Antibody design against a Flavobacteriaceae YceI-like domain-containing protein

Target (residues written without a prefix): MKSTWLATYENVEIKVMNSWFHGEKMLVNGEVQDERFGAFSSNLTGHLIDSKGERKNIKANLGGSFSIHCNIFVDDKKMEVNKI

Starting antibody Fv (heavy chain H: and light chain L:, each numbered sequentially): VH: DVQLQESGPSLVKPSQTLSLTCSVTGDSITSDGWSWIRKFPGNRLEYMGYVNVGGFTYYNPSLKSRISITRDTSKNQYYLDLNSVTTEDTATYYCANSEKGYWGQGTLVTVSA VL: DIVLTQSPATLSVTPGNSVSLSCRASQSVESELHWYQQKSHESPRLLIKAASTRMSGIPSRFSGSGSGTDFTLSINSVETEDFGMYFCQQLFSLPATFGGGTKLEIK

Computed backbone of the complex, before any changes:
Amino acid sequence: MKSTWLATYENVEIKVMNSWFHGEKMLVNGEVQDERFGAFSSNLTGHLIDSKGERKNIKANLGGSFSIHCNIFVDDKKMEVNKI
Amino acid sequence: DVQLQESGPSLVKPSQTLSLTCSVTGDSITSDGWSWIRKFPGNRLEYMGYVNVGGFTYYNPSLKSRISITRDTSKNQYYLDLNSVTTEDTATYYCANSEKGYWGQGTLVTVSA
Amino acid sequence: DIVLTQSPATLSVTPGNSVSLSCRASQSVESELHWYQQKSHESPRLLIKAASTRMSGIPSRFSGSGSGTDFTLSINSVETEDFGMYFCQQLFSLPATFGGGTKLEIK
């Protein structure tokens, strides 16, 4: 019903949430940057500003037919993701 | 307080479409997801499907595409249509908010010739 | 579909005694297991959300425990108003499913 995943890039918190009833969201330091209303799979995008002031792209893939899993990438680098 | 109330016919003939309305008060139907659930004689519960905040619908495959859930946000209502009913569709039908656990009072629909 | 198996099917108890109701899932539902009470001619009432979170207005004699596949609803010192049906529900995997229920009745 509701799942939440966290990743961190240089003290920037990336939170991805999935809910049957509320859809999918990506929050970057607490601000919603992308939102979908699908059920089974979504691709979310966002951005962050790194410690050097450079913009980095965030991609999150949510999917799974049986259980939902989440991958998070910052400029194509796969992040360590903790489900909470 | 959120309240849900089912309305519609209590008797439907085989092969017809069962159509029910859920009227929601105390919250906007666009702020949450809303479900249809039925309880068969003998106390077996079946989750039929939902409509989410964005209007996406999910239907239980057990209903073999006979189900449709729609909403009218201006009336704060959502609807169940179940096509091609048989006597096996006789049940008490509930509208519900499954995330918060709010249910309507339920309406018995009998499918009989 | 995830099958929820409730046991026992019927539980006879003298008011004042404590009971435990079991719900077992055919595969892990993590903590997305919810407990409902349904009395005759009433709509279901959510007692416990997410395995262990008691809903507002639910008496403290009700508690839930478990995770994964094995879940328990406990009722300490059963009162006469507690008799009725109890269902577990999983909201982890679509379609959502319910257990077959446990009837709590007076001994």

Every structure and binding effect described here is computed rather than measured.

1. Problem: H:S98, in CDR-H3, lies against F21, and L:L94, in CDR-L3, against W20 and F40. Is H:S98V + L:L94F predicted to strengthen or weaken binding? Solution: It is predicted to strengthen it, and this design becomes the incumbent. Both new side chains keep the same partners, while H:Y58 gains contact with A39 and a hydrogen bond to its backbone. More nonpolar surface probably suits these aromatic target residues, though neither replacement can be credited alone.

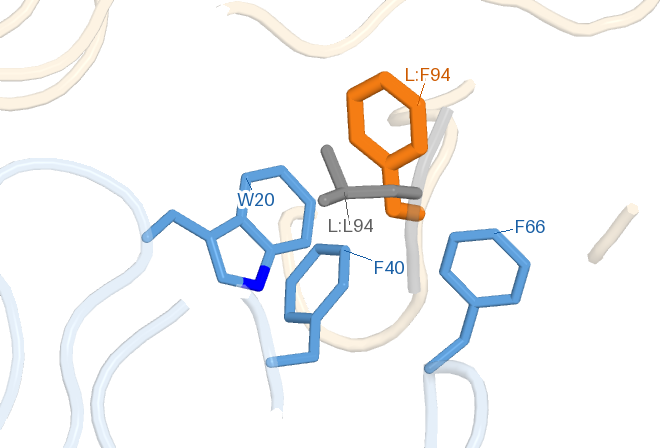
L:L94F is shown with W20, F40 and F66, with the old side chain gray, the new one orange and the target's residues blue. Each close-up shows one of several predicted models, with close polar atoms joined by dashes; only those that persist from model to model count as bonds in the text.

2. Problem: H:D32, in CDR-H1, rests against the target's H22 and hydrogen-bonds to it, while L:S93 grazes W20 and F66. If only predicted improvements are kept, does H:D32V + L:S93D qualify? Solution: It does not; predicted binding goes down. The valine cannot make the hydrogen bond and only brushes H22. The aspartate still grazes W20 and F66, which offer its charge no partner. Either change could be responsible.

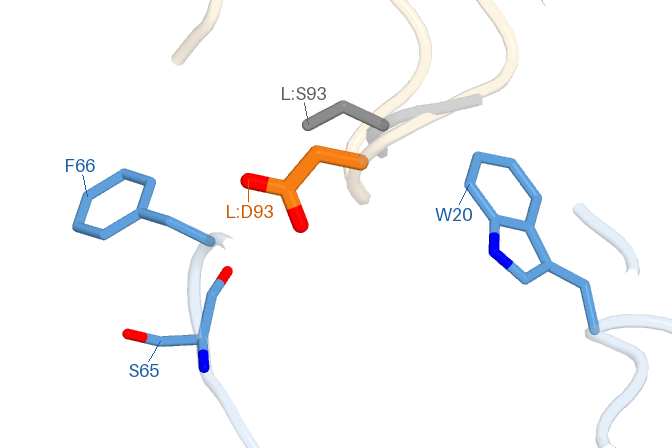
L:S93D is shown with the target's W20, S65 and F66.

3. Problem: H:G33 lightly touches F21, and L:F92 skirts M1, W20, F66 and K83. Would H:G33F + L:F92V hurt how the binder sticks? Solution: Yes, it is predicted to hurt badly. The complex cannot be modelled reliably, so the new contacts are unknown. A ring may not fit where glycine sat, and the smaller valine may leave CDR-L3 less well supported.

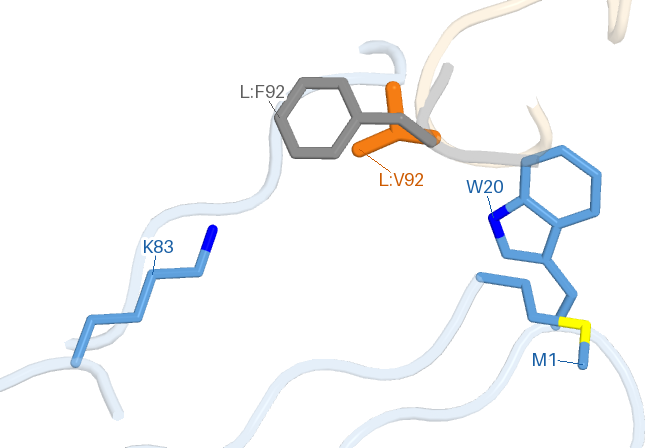
L:F92V, laid onto the earlier design's pose, is shown with the target's M1, W20 and K83.

4. Problem: In CDR-H2, H:Y50 lies against W20 and F21 and hydrogen-bonds to the W20 backbone, while H:F56 rests on F37. L:T53, in CDR-L2, has no steady target contact. Is H:Y50F + H:F56Q + L:T53E a gain or a loss? Solution: It is a predicted gain, and all three replacements join the incumbent. H:F50 gives up the hydrogen bond but now reaches A39 and F40 as well as W20 and F21. H:Q56 only grazes F37, L:E53 makes no steady contact, and L:S93 gains a hydrogen bond to the F66 backbone. Losing the hydroxyl may let the ring settle better among nonpolar neighbors.

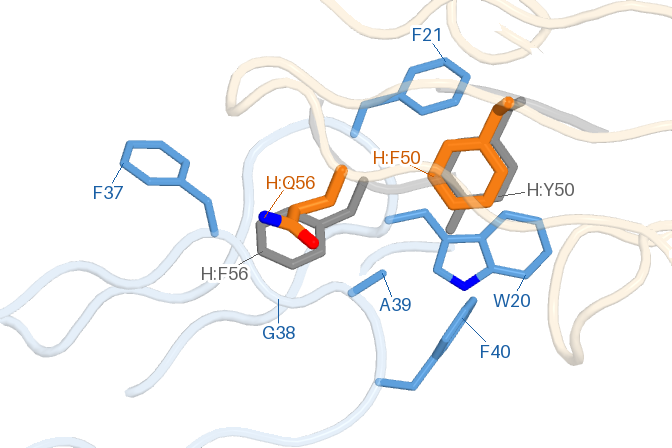
H:Y50F and H:F56Q are shown with the target's W20, F21, F37, G38, A39 and F40.

5. Problem: H:F50 contacts W20, F21, A39 and F40, and L:F94 contacts W20 and F40. Is H:F50Y + L:F94L, which restores both starting residues, likely to make the binder stickier? Solution: No, it is predicted to be less sticky. The tyrosine regains its bond to the W20 backbone but loses A39 and F40, while the leucine keeps both partners. H:N52 and H:Y58 lose their hydrogen bonds to the backbone of F37 and A39, respectively. This suggests that the paired phenylalanines seat the loops better.

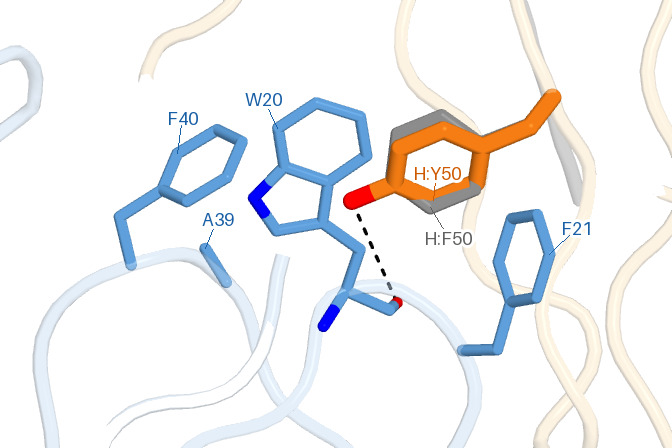
H:F50Y is shown with the target's W20, F21, A39 and F40.

6. Problem: H:E99 lies against M1 and F21 and forms a salt bridge with K2. L:E32, in CDR-L1, hydrogen-bonds to the M1 backbone. Is H:E99M + L:E32W harmful or helpful to the complex? Solution: It is predicted to be very harmful, and no dependable binding arrangement emerges. Both acidic groups facing the start of the target chain are gone. Methionine cannot pair with lysine's charge, and tryptophan may be too bulky beside M1.

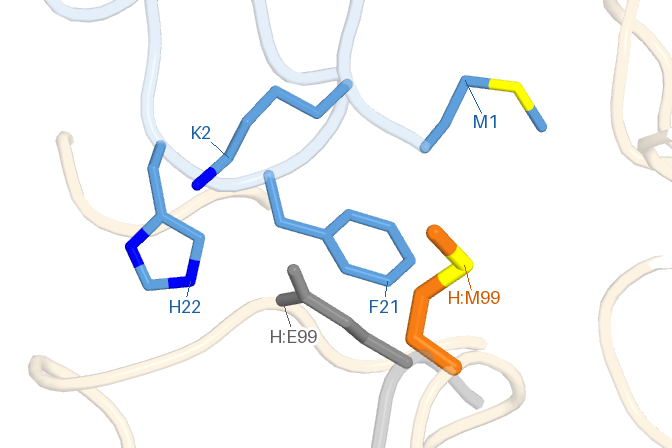
H:E99M is shown with the target's M1, K2, F21 and H22.

7. Problem: H:G54, in CDR-H2, just brushes F37, and L:E32 hydrogen-bonds to the M1 backbone. Is H:G54I + L:E32D predicted to strengthen or weaken binding? Solution: It is predicted to strengthen it, and both replacements enter the incumbent. The isoleucine sits against F37, and the shorter aspartate keeps the bond to M1. H:Q56 takes over from H:N52 in bonding to the F37 backbone, H:V98 meets M1, and H:E99 nestles against K2. Covering F37 plausibly helps offset the loss of the H:D32 bond to H22 and the H:F50 contact with A39.

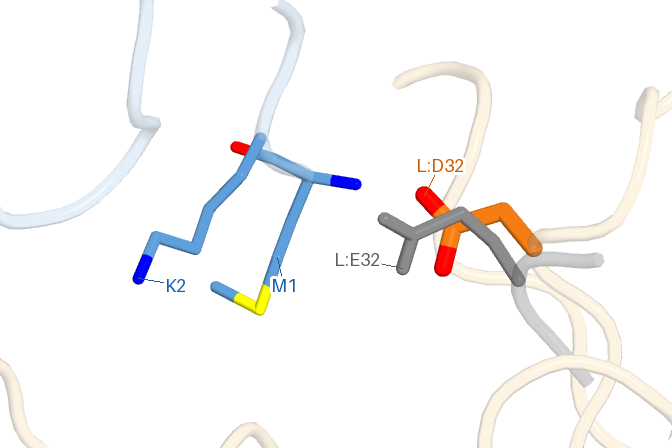
L:E32D is shown with the target's M1 and K2.

8. Problem: H:N97 grazes F21, while H:E99 contacts M1, K2 and F21 and makes the K2 salt bridge. L:L91 lies against M1, and their backbones hydrogen-bond. With room only for predicted improvements, does H:N97W + H:E99M + L:L91V qualify? Solution: It does not; predicted binding falls sharply, and the binder's placement is uncertain. As in design 6, losing the salt bridge is a suspect, but the bulky tryptophan or the shorter valine could also disturb the loops.

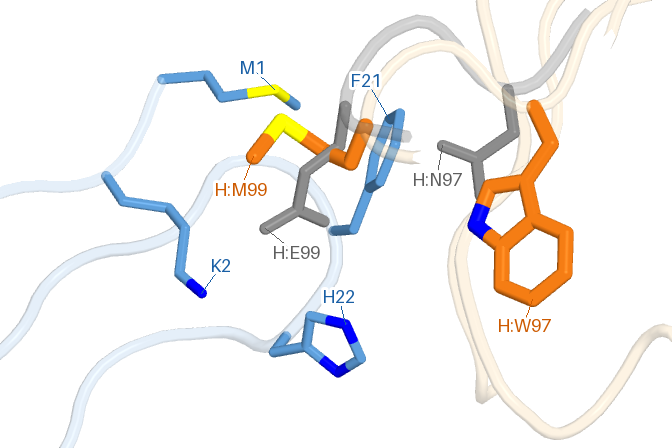
H:E99M and H:N97W, laid onto the earlier design's pose, are shown with the target's M1, K2, F21 and H22.

9. Problem: H:Q56 hydrogen-bonds to the F37 backbone, H:N97 grazes F21, and L:F92 rests on S67. Would H:Q56Y + H:N97M + L:F92W hurt binding? Solution: Yes, the predicted damage is large. The tyrosine lies against F37 without the hydrogen bond, the methionine has no steady contact, and the tryptophan only skims S67 and its other neighbors. These looser fits may contribute. H:D32 and H:E99 gain hydrogen bonds to H22, which do not rescue the design.

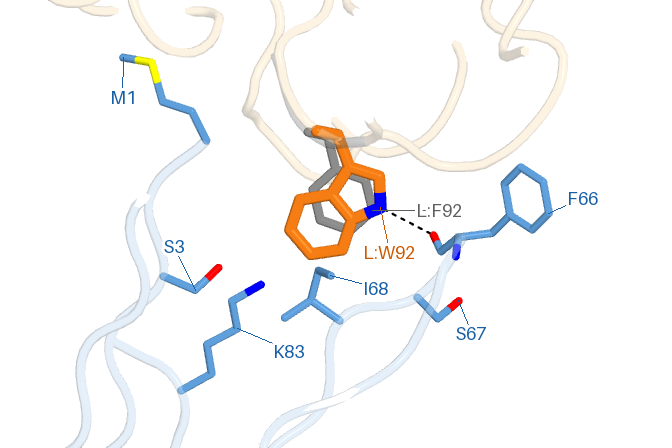
L:F92W is shown with the target's M1, S3, F66, S67, I68 and K83.

10. Problem: H:G33 lightly touches F21. H:V53 contacts F21, H22 and F37, and its backbone hydrogen-bonds to that of F21. Is H:G33A + H:V53I a gain or a loss? Solution: It is a large predicted loss. The alanine presses against F21, but the isoleucine retains only F37, the backbone bond disappears, and H:N52 loses F21 too. Each replacement adds just one carbon, so the space around F21 is probably tight enough that slight extra bulk displaces CDR-H2.

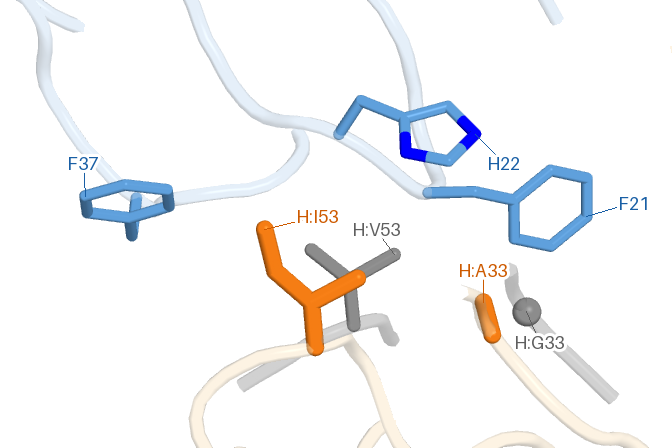
H:V53I and H:G33A are shown with the target's F21, H22 and F37.

11. Problem: H:D32 grazes F21 and H22, H:Q56 bonds to the F37 backbone, and L:S93 brushes W20 and F66. Is H:D32I + H:Q56A + L:S93K likely to make the binder stickier? Solution: No, it is predicted to be far less sticky. Neither the isoleucine nor the alanine keeps a steady target contact, although the lysine lies against F66. Losing the glutamine's hydrogen bond may matter, as in design 9, but the other replacements cloud the comparison.

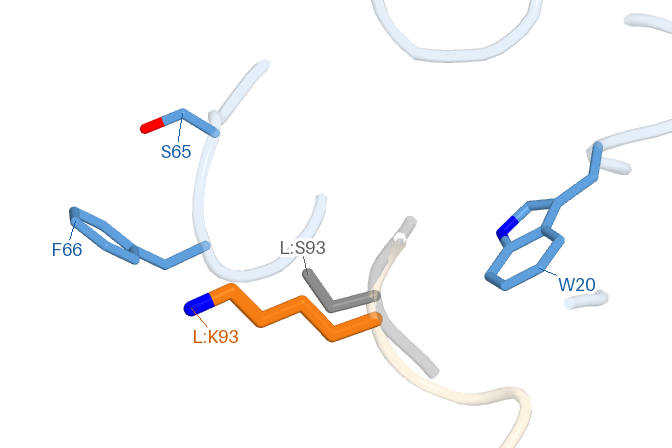
L:S93K is shown with the target's W20, S65 and F66.

12. Problem: H:D32 makes only glancing contact with F21 and H22, while L:A96, in CDR-L3, sits against W20. Is H:D32V + L:A96L harmful or helpful? Solution: It is predicted to be severely harmful, leaving no trustworthy model of the complex. H:D32V accompanied a milder drop in design 2, so crowding of W20 by the leucine is a reasonable guess, though the incumbent has since changed.

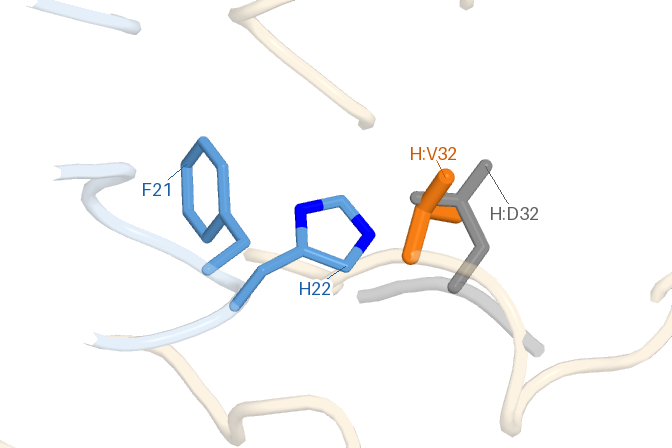
H:D32V is shown with the target's F21 and H22.

13. Problem: H:I54 rests on F37, and L:F94 on W20 and F40. Is H:I54F + L:F94I predicted to strengthen or weaken binding? Solution: It is predicted to weaken it greatly. H:F54 reaches H22 as well as F37, and L:I94 keeps both partners. However, H:V53 loses F37, H:Q56 loses its bond to that residue's backbone, and H:Y58 loses A39. The new ring may push CDR-H2 out of place, and isoleucine, like leucine, may cover W20 and F40 less well than phenylalanine.

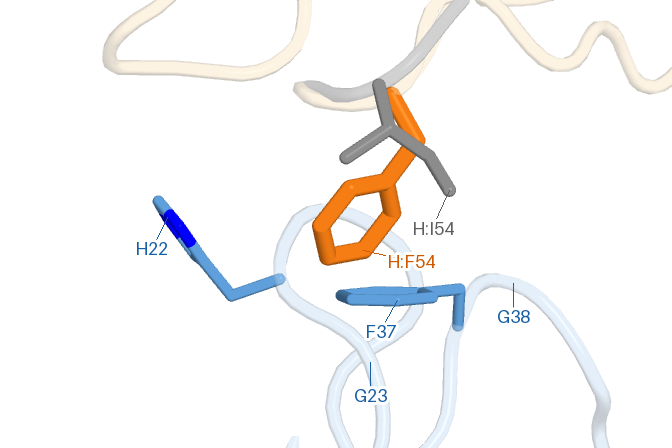
H:I54F is shown with the target's H22, G23, F37 and G38.

14. Problem: H:D32 grazes F21 and H22, H:G33 grazes F21, and H:F50 contacts W20, F21 and F40. If a design must improve predicted binding to stay, does H:D32N + H:G33N + H:F50S qualify? Solution: It does not; predicted binding drops steeply, and the binder finds no well-defined position. Serine removes the ring from the middle of the aromatic cluster, and asparagine at H:33 adds bulk where space seems scarce.

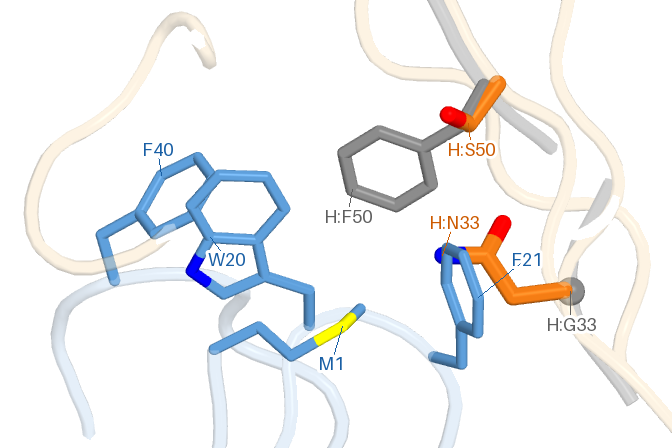
H:F50S and H:G33N, laid onto the earlier design's pose, are shown with the target's M1, W20, F21 and F40.

15. Problem: L:D32 hydrogen-bonds to the M1 backbone, and L:S93 brushes W20 and F66. Would L:D32N + L:S93G hurt binding? Solution: Yes, it is predicted to hurt. The asparagine touches M1 without the hydrogen bond, and the glycine grazes only W20. H:E99 bonds to the M1 backbone but loses its K2 salt bridge, and L:L91 loses its backbone bond to M1. A negative charge at L:32 may hold this network in place, though glycine could also loosen CDR-L3.

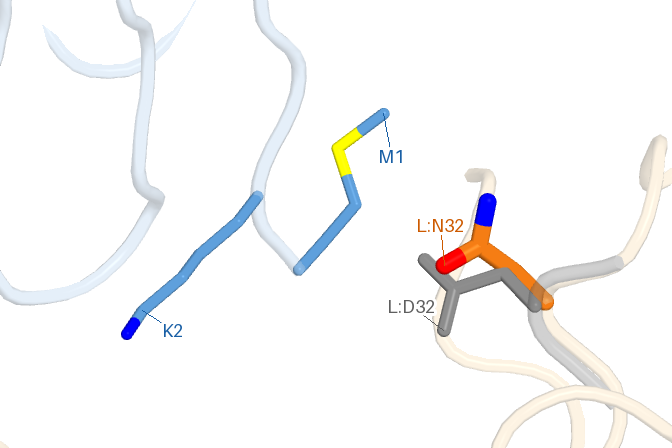
L:D32N is shown with the target's M1 and K2.

Design 7 is the best overall, carrying H:Y50F + H:G54I + H:F56Q + H:S98V + L:E32D + L:T53E + L:L94F. Its predicted binding is far better than that of the starting design, and its modelled interface is moderately confident.

Final sequence: VH: DVQLQESGPSLVKPSQTLSLTCSVTGDSITSDGWSWIRKFPGNRLEYMGFVNVIGQTYYNPSLKSRISITRDTSKNQYYLDLNSVTTEDTATYYCANVEKGYWGQGTLVTVSA VL: DIVLTQSPATLSVTPGNSVSLSCRASQSVESDLHWYQQKSHESPRLLIKAASERMSGIPSRFSGSGSGTDFTLSINSVETEDFGMYFCQQLFSFPATFGGGTKLEIK

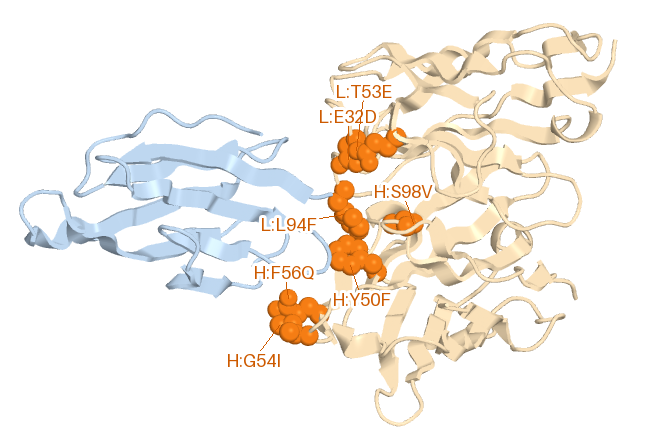
The whole final complex is shown with the target pale blue, the binder pale orange and the side chains that differ from the start as orange spheres.

The predictions favor a close nonpolar fit around the target's aromatic loop residues. W20, F21 and F40 are best met by phenylalanine at H:50 and L:94, with a small alanine at L:96. F37 suits valine at H:53, whose backbone also bonds to F21, isoleucine at H:54, and glutamine at H:56 to bond to its backbone. H:Y58 against A39 and L:F92 against S67 complete the rim.

The target's chain ends favor acidic partners: H:E99 for K2, L:E30 for K83, and aspartate or glutamate at L:32 for the M1 backbone. M1 is also held by H:V98 and by the side chain and backbone of L:L91.

The predictions argue against any side chain at H:33, extra bulk at H:53 or L:96, a ring at H:54, a small polar residue at H:50, and neutral residues at H:99 or L:32. They also favor retaining H:D32, H:N97, L:F92 and L:S93, and give no sign that extra hydrogen bonds to H22 compensate for a poorer fit. Because replacements are always tried together, these preferences are inferences from combinations.